# Designing a nanobody against a HicB antitoxin

How can one binder satisfy a surface that mixes greasy helical side chains, clusters of acidic residues and exposed backbone? Nonpolar groups favor burial, while polar groups need partners to repay the water they lose. This is the problem posed by a site on the HicB family antitoxin of a type II toxin-antitoxin system from Vagococcus.

Target sequence: MLKTYLAVIQEGEEGGYTVYFPDVENAYTEGDTIEETMANAQEVLGVMLAYRIEAKEPFPTQSSMVAIHDSLKPNEFAALIQVDVSQYLRASTVVKKAVTIPDWLIKRAEKEGIDLSGTLVEALKEKLGV

Starting nanobody: EVQLVESGGGLVQAGGSLRLFCAASGFSLSNLLVAWLRQAPGKRREWVALIQRDGRTYYADSVKDRFTISRDNAKNTVSLQMNSLKPEDTAIYFCARFARGEGFLWGQGTQVTVSS

Predicted structure:
Amino acid sequence: MLKTYLAVIQEGEEGGYTVYFPDVENAYTEGDTIEETMANAQEVLGVMLAYRIEAKEPFPTQSSMVAIHDSLKPNEFAALIQVDVSQYLRASTVVKKAVTIPDWLIKRAEKEGIDLSGTLVEALKEKLGV
Amino acid sequence: EVQLVESGGGLVQAGGSLRLFCAASGFSLSNLLVAWLRQAPGKRREWVALIQRDGRTYYADSVKDRFTISRDNAKNTVSLQMNSLKPEDTAIYFCARFARGEGFLWGQGTQVTVSS
Repeated sequence: MLKTYLAVIQEGEEGGYTVYFPDVENAYTEGDTIEETMANAQEVLGVMLAYRIEAKEPFPTQSSMVAIHDSLKPNEFAALIQVDVSQYLRASTVVKKAVTIPDWLIKRAEKEGIDLSGTLVEALKEKLGV
Repeated sequence: EVQLVESGGGLVQAGGSLRLFCAASGFSLSNLLVAWLRQAPGKRREWVALIQRDGRTYYADSVKDRFTISRDNAKNTVSLQMNSLKPEDTAIYFCARFARGEGFLWGQGTQVTVSS
């Protein structure tokens, strides 16, 4: 499940970078190099979004990228940080559940070689916003 | 057995200090993201402090300059030094570690009560 948020990165006068996410509360980090800073930003974003799932809270709404860009200070720049939130979640134990599906749909899916379990998992992830 | 155990909570007067400890067993806390969160009665759980894999720290604005998170790899613990305590710091304090592919592991929490 890929999620993208805009980060604001502030360059320090003596080097180094600090990062916050306007739309993600408590998602702050820093780094000495840009590579370290970007890696830390991705990790903190992933951790904060995974926490939202555990707390049963919705993901934050993204603000307008233009609005964020227009509010940048002279020593700031914006970057899009993408994270796969599923990599920050606990691996699931699988269970069997019986489901009732129209006969014509099952026969058609089997003829086309569709993976029923995999399709259901993807559909549930989409419905749950994960 | 894999677990986190918090300790060091208690009753303290405003202006006082406490040090909380989070001890890990069954795994190493080194190179993991570890955080302290707290939950006051009737309120949402909030982030207090975290220490990243490389040792960098972050603090909520409400506790910045009063609280210090630190990691002791030799003892396999993370601690939270809480100074200049206020009644609004009263909460159950939870330690959590995050590991990629495993999610969060939580301790059972330790009560901190700050009396005026």

Numbering runs sequentially along each chain and follows no antibody scheme. No experiment stands behind these structures or outcomes; all are computed predictions.

At the start, the nanobody's Leu33, Leu37, Trp47, Phe98, Phe104 and Trp106 cover a helical patch around target Val47 and Tyr51. CDR2 meets a strand and nearby acidic residues, while CDR3 reaches the target segment from Gln87 to Ala91. Each design makes one replacement in the incumbent, the best nanobody so far, and is compared with it.

Design 1. Does Phe98→Gln improve binding to the target? Prediction: No, it is a large regression. Phe98, in CDR3, rests against target Val47 and Tyr88, whereas the glutamine variant has no reliable binding pose. An amide is probably a poor substitute for a ring between these largely nonpolar neighbors. The starting nanobody remains the incumbent.

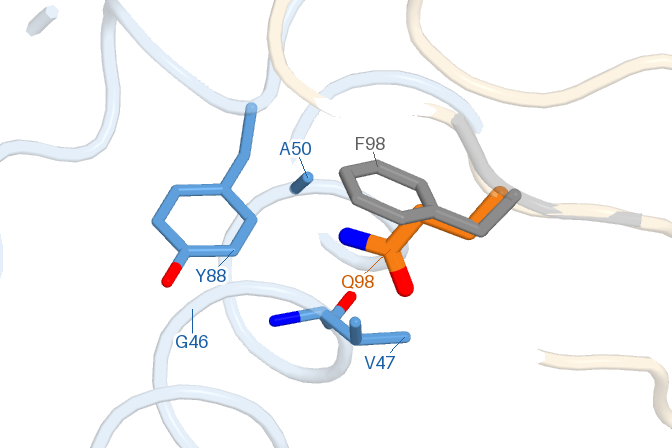
Phe98→Gln laid onto the earlier pose near target Val47 and Tyr88, with the old side chain gray, the new one orange and target residues blue. Throughout, dashed lines are the polar contacts of just the one model drawn; only those that persist from model to model count as bonds in the text.

Design 2. How would you describe the impact of Phe104→Glu on binding? Prediction: Strongly negative, most likely. This CDR3 ring lies across target Val47, Ala50, Tyr51 and Glu54, and its backbone hydrogen-bonds to Arg90. With glutamate, the complex cannot be modelled with confidence. Putting a carboxylate on a greasy patch beside another acid is plausibly costly. Phe104 stays.

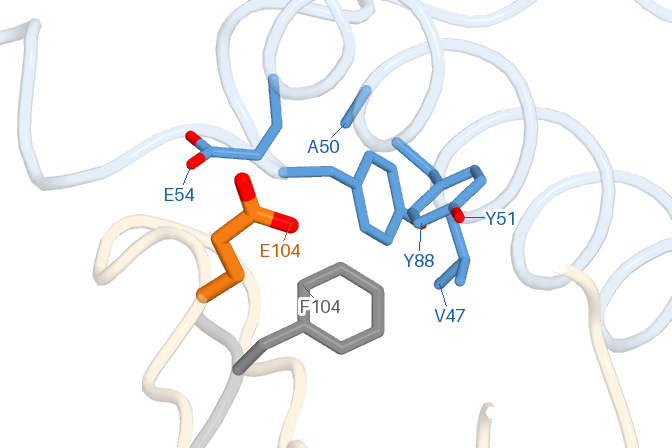
Phe104→Glu with target Val47, Ala50, Tyr51 and Glu54.

Design 3. Up, down or flat: binding after Phe104→Tyr? Prediction: Down. Tyrosine keeps the ring that covers the target helix and adds only a hydroxyl, yet its pose is also uncertain. That hydroxyl may lack room or a partner, although the penalty is smaller than for glutamate. The incumbent stands.

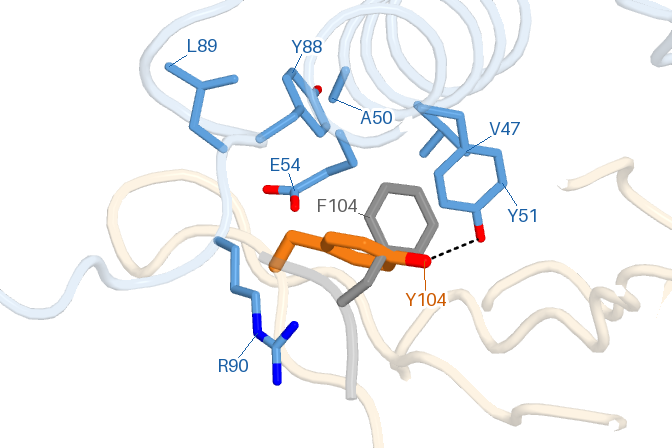
Phe104→Tyr with target Val47, Ala50, Tyr51, Glu54 and Tyr88.

Design 4. Is Phe98→Met an improvement in binding? Prediction: No, a regression. No dependable pose emerges to replace the one with phenylalanine against target Val47 and Tyr88. Methionine is nonpolar but flexible, which suggests that the ring's flat, rigid shape matters as well as its greasiness. Phe98 is retained.

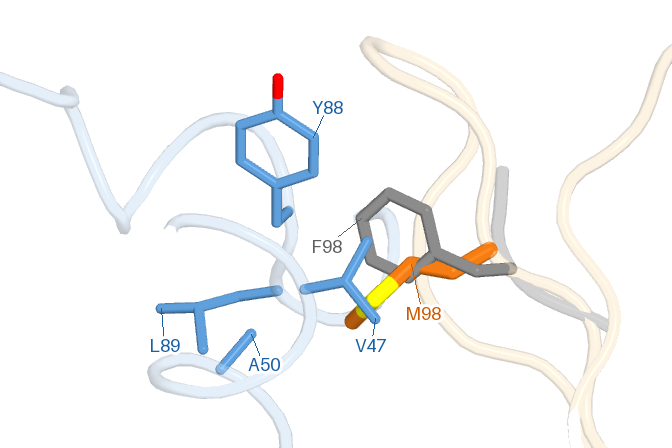
Phe98→Met with target Val47, Ala50, Tyr88 and Leu89.

Design 5. What is the impact of Tyr58→Asn on binding? Prediction: Positive, most likely. In CDR2, Tyr58 hydrogen-bonds to target Asn26 and leans on Asn26 and Tyr28. Asparagine still touches Tyr28 and hydrogen-bonds to the backbone of both residues. The nanobody's Asp54 also gains a hydrogen bond to target Asn40. Shedding the bulky ring may let CDR2 settle better against the strand. This design becomes the incumbent.

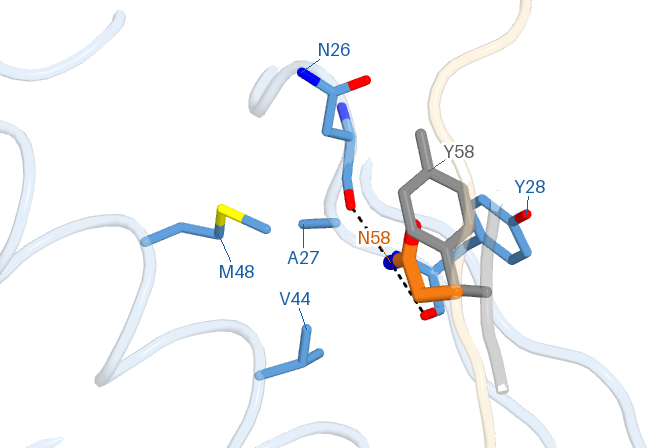
Tyr58→Asn with target Asn26, Ala27 and Tyr28.

Design 6. Up, down or flat: binding after Phe98→Gln, now with Asn58 present? Prediction: Far down. Phenylalanine again sits against target Val47 and Tyr88, and glutamine again leaves the nanobody without a trustworthy pose. The change in CDR2 apparently cannot compensate for losing this ring. The incumbent is unchanged.

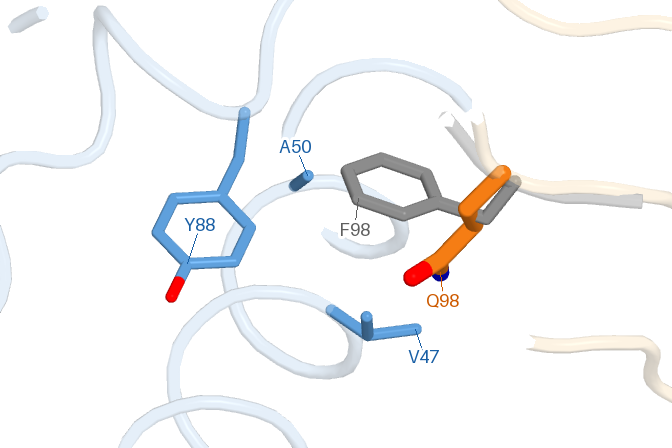
Phe98→Gln laid onto the earlier pose, with target Val47, Ala50 and Tyr88.

Design 7. Does Gly101→Ala improve binding? Prediction: No, it is a large regression. Gly101 in CDR3 makes backbone-to-backbone hydrogen bonds with target Gln87 and Ala91, but the alanine variant cannot be placed reliably. Such a close approach may leave no space for a methyl group, or may need backbone angles that favor glycine. Gly101 stays.

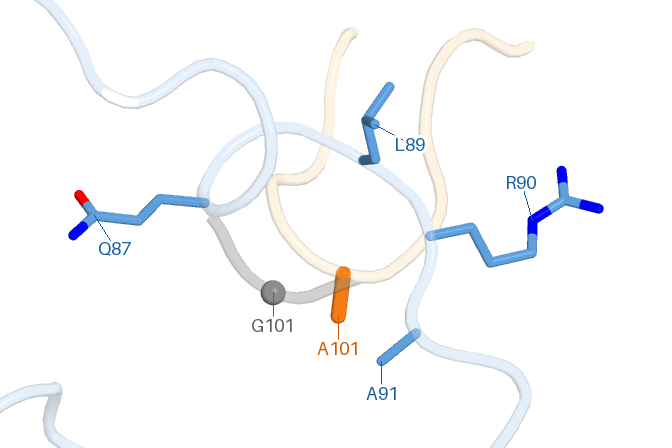
Gly101→Ala with target Gln87, Leu89, Arg90 and Ala91.

Design 8. How would you describe the impact of Arg56→Met on binding? Prediction: Negligible, most likely. This CDR2 arginine lies along target Glu30 and Gly31 and forms salt bridges with Glu30, Asp32 and Glu36. Methionine keeps only the packing against Glu30. The bridges may do little more than repay the cost of stripping water from the charges. The incumbent keeps Arg56.

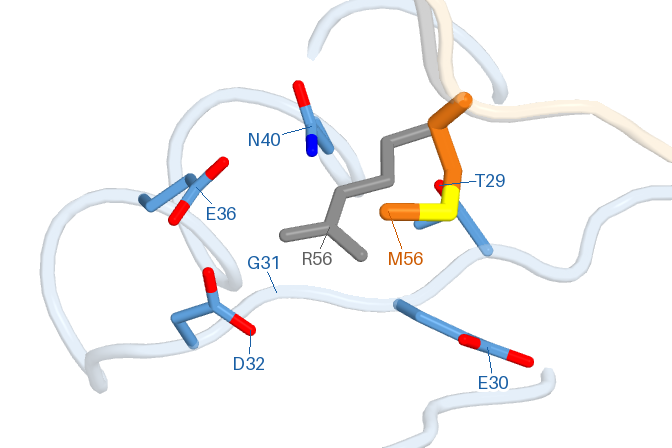
Arg56→Met with target Glu30, Gly31, Asp32 and Glu36.

Design 9. Up, down or flat: binding after Asp54→Ser? Prediction: Up. Asp54 in CDR2 hydrogen-bonds to target Asn40 but holds its negative charge near Glu36. Serine preserves the bond without the charge, so relief of repulsion is the likely benefit. Elsewhere, the nanobody's Arg100 gains packing against target Gln87. The new incumbent carries Ser54 and Asn58.

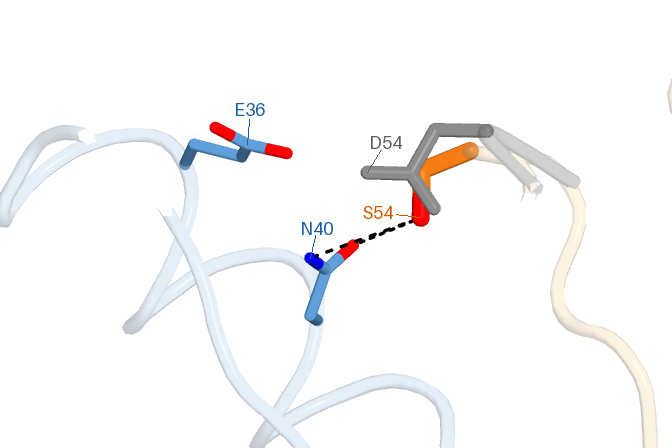
Asp54→Ser with target Glu36 and Asn40.

Design 10. Does Asn58→Leu represent an improvement in binding? Prediction: No, a large regression. Leucine touches target Tyr28 and Thr29 but gives up the hydrogen bonds to the backbone of Asn26 and Tyr28. Farther away, the nanobody's Arg53 loses its salt bridge to target Glu43, and Phe104 loses contact with target Glu54. Leucine's forked tip, thicker than a flat amide, may push the nanobody out of position. Asn58 stays.

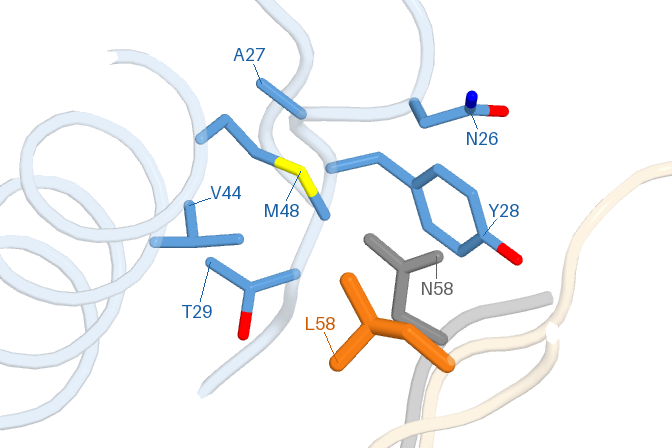
Asn58→Leu with target Asn26, Tyr28 and Thr29.

Design 11. What impact does Asn58→Met have on binding? Prediction: Negligible, most likely. Methionine also forfeits the two backbone hydrogen bonds, and instead packs against target Asn26 and Tyr28. A nonpolar group is therefore tolerated here, perhaps because an unbranched chain can bend to fit where leucine cannot. The incumbent stands.

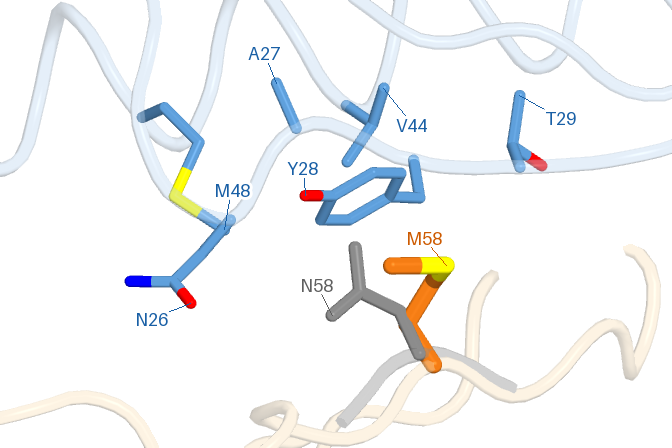
Asn58→Met with target Asn26, Ala27, Tyr28 and Thr29.

Design 12. Up, down or flat: binding after Gly103→Val? Prediction: Sharply down. This CDR3 glycine only grazes target Tyr88, Leu89 and Arg90, yet valine yields no credible pose. A branched side chain may crowd that target segment or distort the nanobody loop next to Phe104. Gly103 is retained.

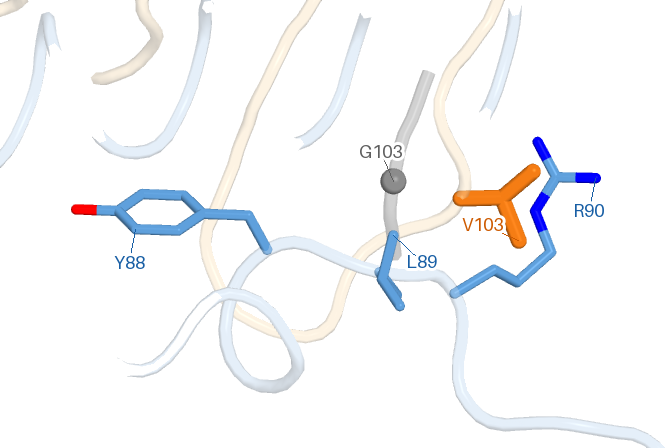
Gly103→Val laid onto the earlier pose, with target Tyr88, Leu89 and Arg90.

Design 13. Does Asn58→Ala improve binding? Prediction: No; binding is neither better nor worse. Alanine keeps contact with target Tyr28 but loses the amide's hydrogen bonds. The salt bridge from nanobody Arg53 to target Glu43 also disappears, as does the backbone hydrogen bond from nanobody Tyr59 to target Tyr28. Since these losses are tolerated, position 58 seems to depend more on avoiding awkward bulk than on particular bonds. Asn58 remains.

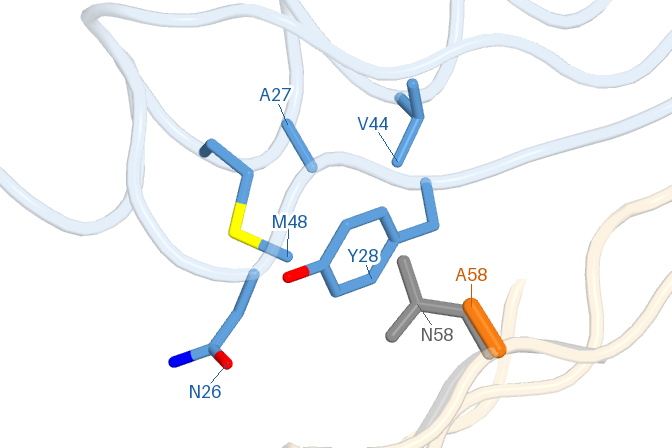
Asn58→Ala with target Asn26, Ala27 and Tyr28.

Design 14. How would you describe the impact of Phe98→Met on binding, with Ser54 and Asn58 in place? Prediction: Strongly negative, most likely. In this incumbent, Phe98 packs against target Val47, while methionine reaches both Val47 and Tyr88. The contacts alone do not explain the drop, though it agrees with the earlier suggestion that a rigid ring suits this position. Phe98 stays.

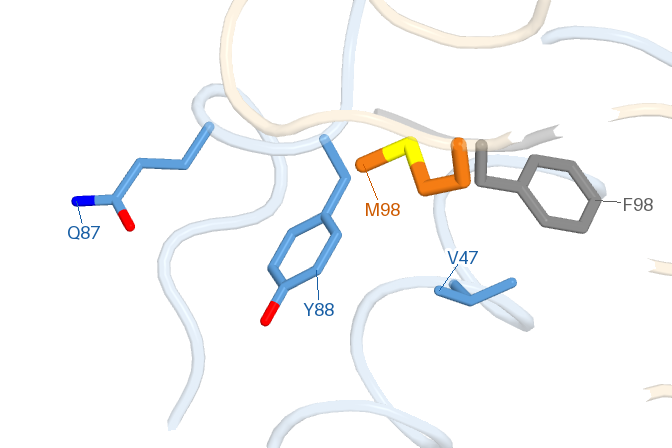
Phe98→Met with target Val47, Gln87 and Tyr88.

Design 15. Up, down or flat: binding after Phe104→Val? Prediction: Far down. Phenylalanine covers target Ala50, Tyr51 and Glu54 and makes a backbone hydrogen bond to Arg90; valine retains only the Glu54 contact. The nanobody's Trp47 also loses target Val47, and Trp106 loses both its packing on Tyr51 and its hydrogen bond to Glu54. Valine seems too short to fill the space, unsettling the neighboring aromatics. The incumbent holds.

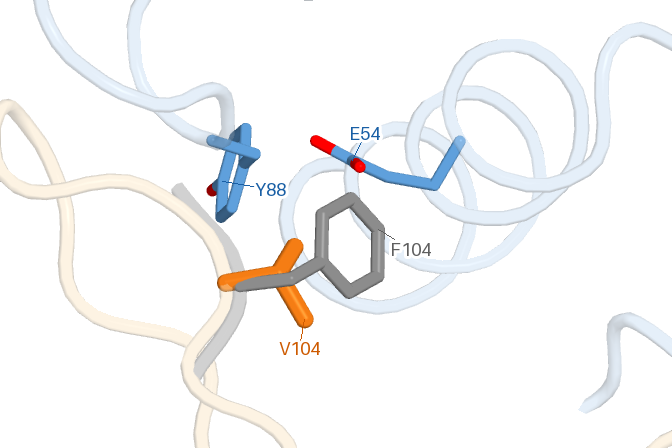
Phe104→Val with target Glu54 and Tyr88, the old binder laid onto the new pose.

Design 16. Does Arg100→Ile improve binding? Prediction: Yes, an improvement. Arg100 in CDR3 hydrogen-bonds to target Gln87 and rests against it. Isoleucine gives up the bond but packs against both Gln87 and Tyr88. Covering part of the tyrosine with a compact nonpolar group is plausibly worth more than a hydrogen bond from a long, flexible, charged chain. This design becomes the incumbent.

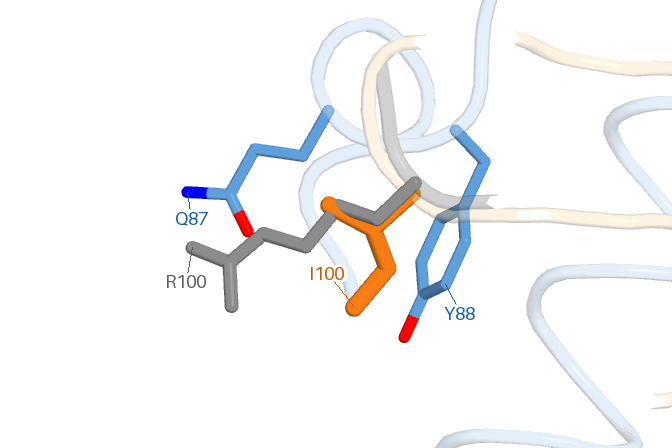
Arg100→Ile with target Gln87 and Tyr88.

The best design overall carries Asp54→Ser + Tyr58→Asn + Arg100→Ile. Its modelled interface is confident, and it is predicted to bind far better than the starting nanobody.

Final nanobody: EVQLVESGGGLVQAGGSLRLFCAASGFSLSNLLVAWLRQAPGKRREWVALIQRSGRTNYADSVKDRFTISRDNAKNTVSLQMNSLKPEDTAIYFCARFAIGEGFLWGQGTQVTVSS

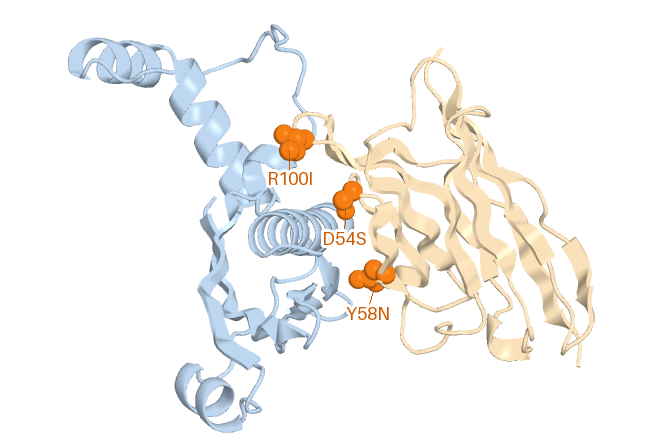
The whole final complex, with the target pale blue, the nanobody pale orange and the side chains that differ from the start as orange spheres.

What does this target want from a binder? The predictions favor phenylalanine at nanobody positions 98 and 104, over the patch formed by target Val47, Ala50, Tyr51 and Tyr88. Every alternative tried there, whether polar, charged, flexible or smaller, is predicted to weaken binding. The nanobody's Leu33, Leu37, Trp47 and Trp106 complete this nonpolar surface, although their importance is untested. In CDR3, the predictions also favor glycine at 101 and 103, with no added bulk, and a nonpolar isoleucine at 100 beside target Tyr88.

In CDR2, they favor a small, neutral hydrogen-bonding residue at 54, reaching target Asn40 without placing a negative charge near Glu36. Position 58 takes asparagine, with alanine or methionine about as good, while tyrosine and leucine are disfavored. Arg56 complements the target's acidic cluster, but its charge appears dispensable. Overall, the predictions favor preserving the close-fitting rings and glycines, and avoiding like charges and awkward bulk around them.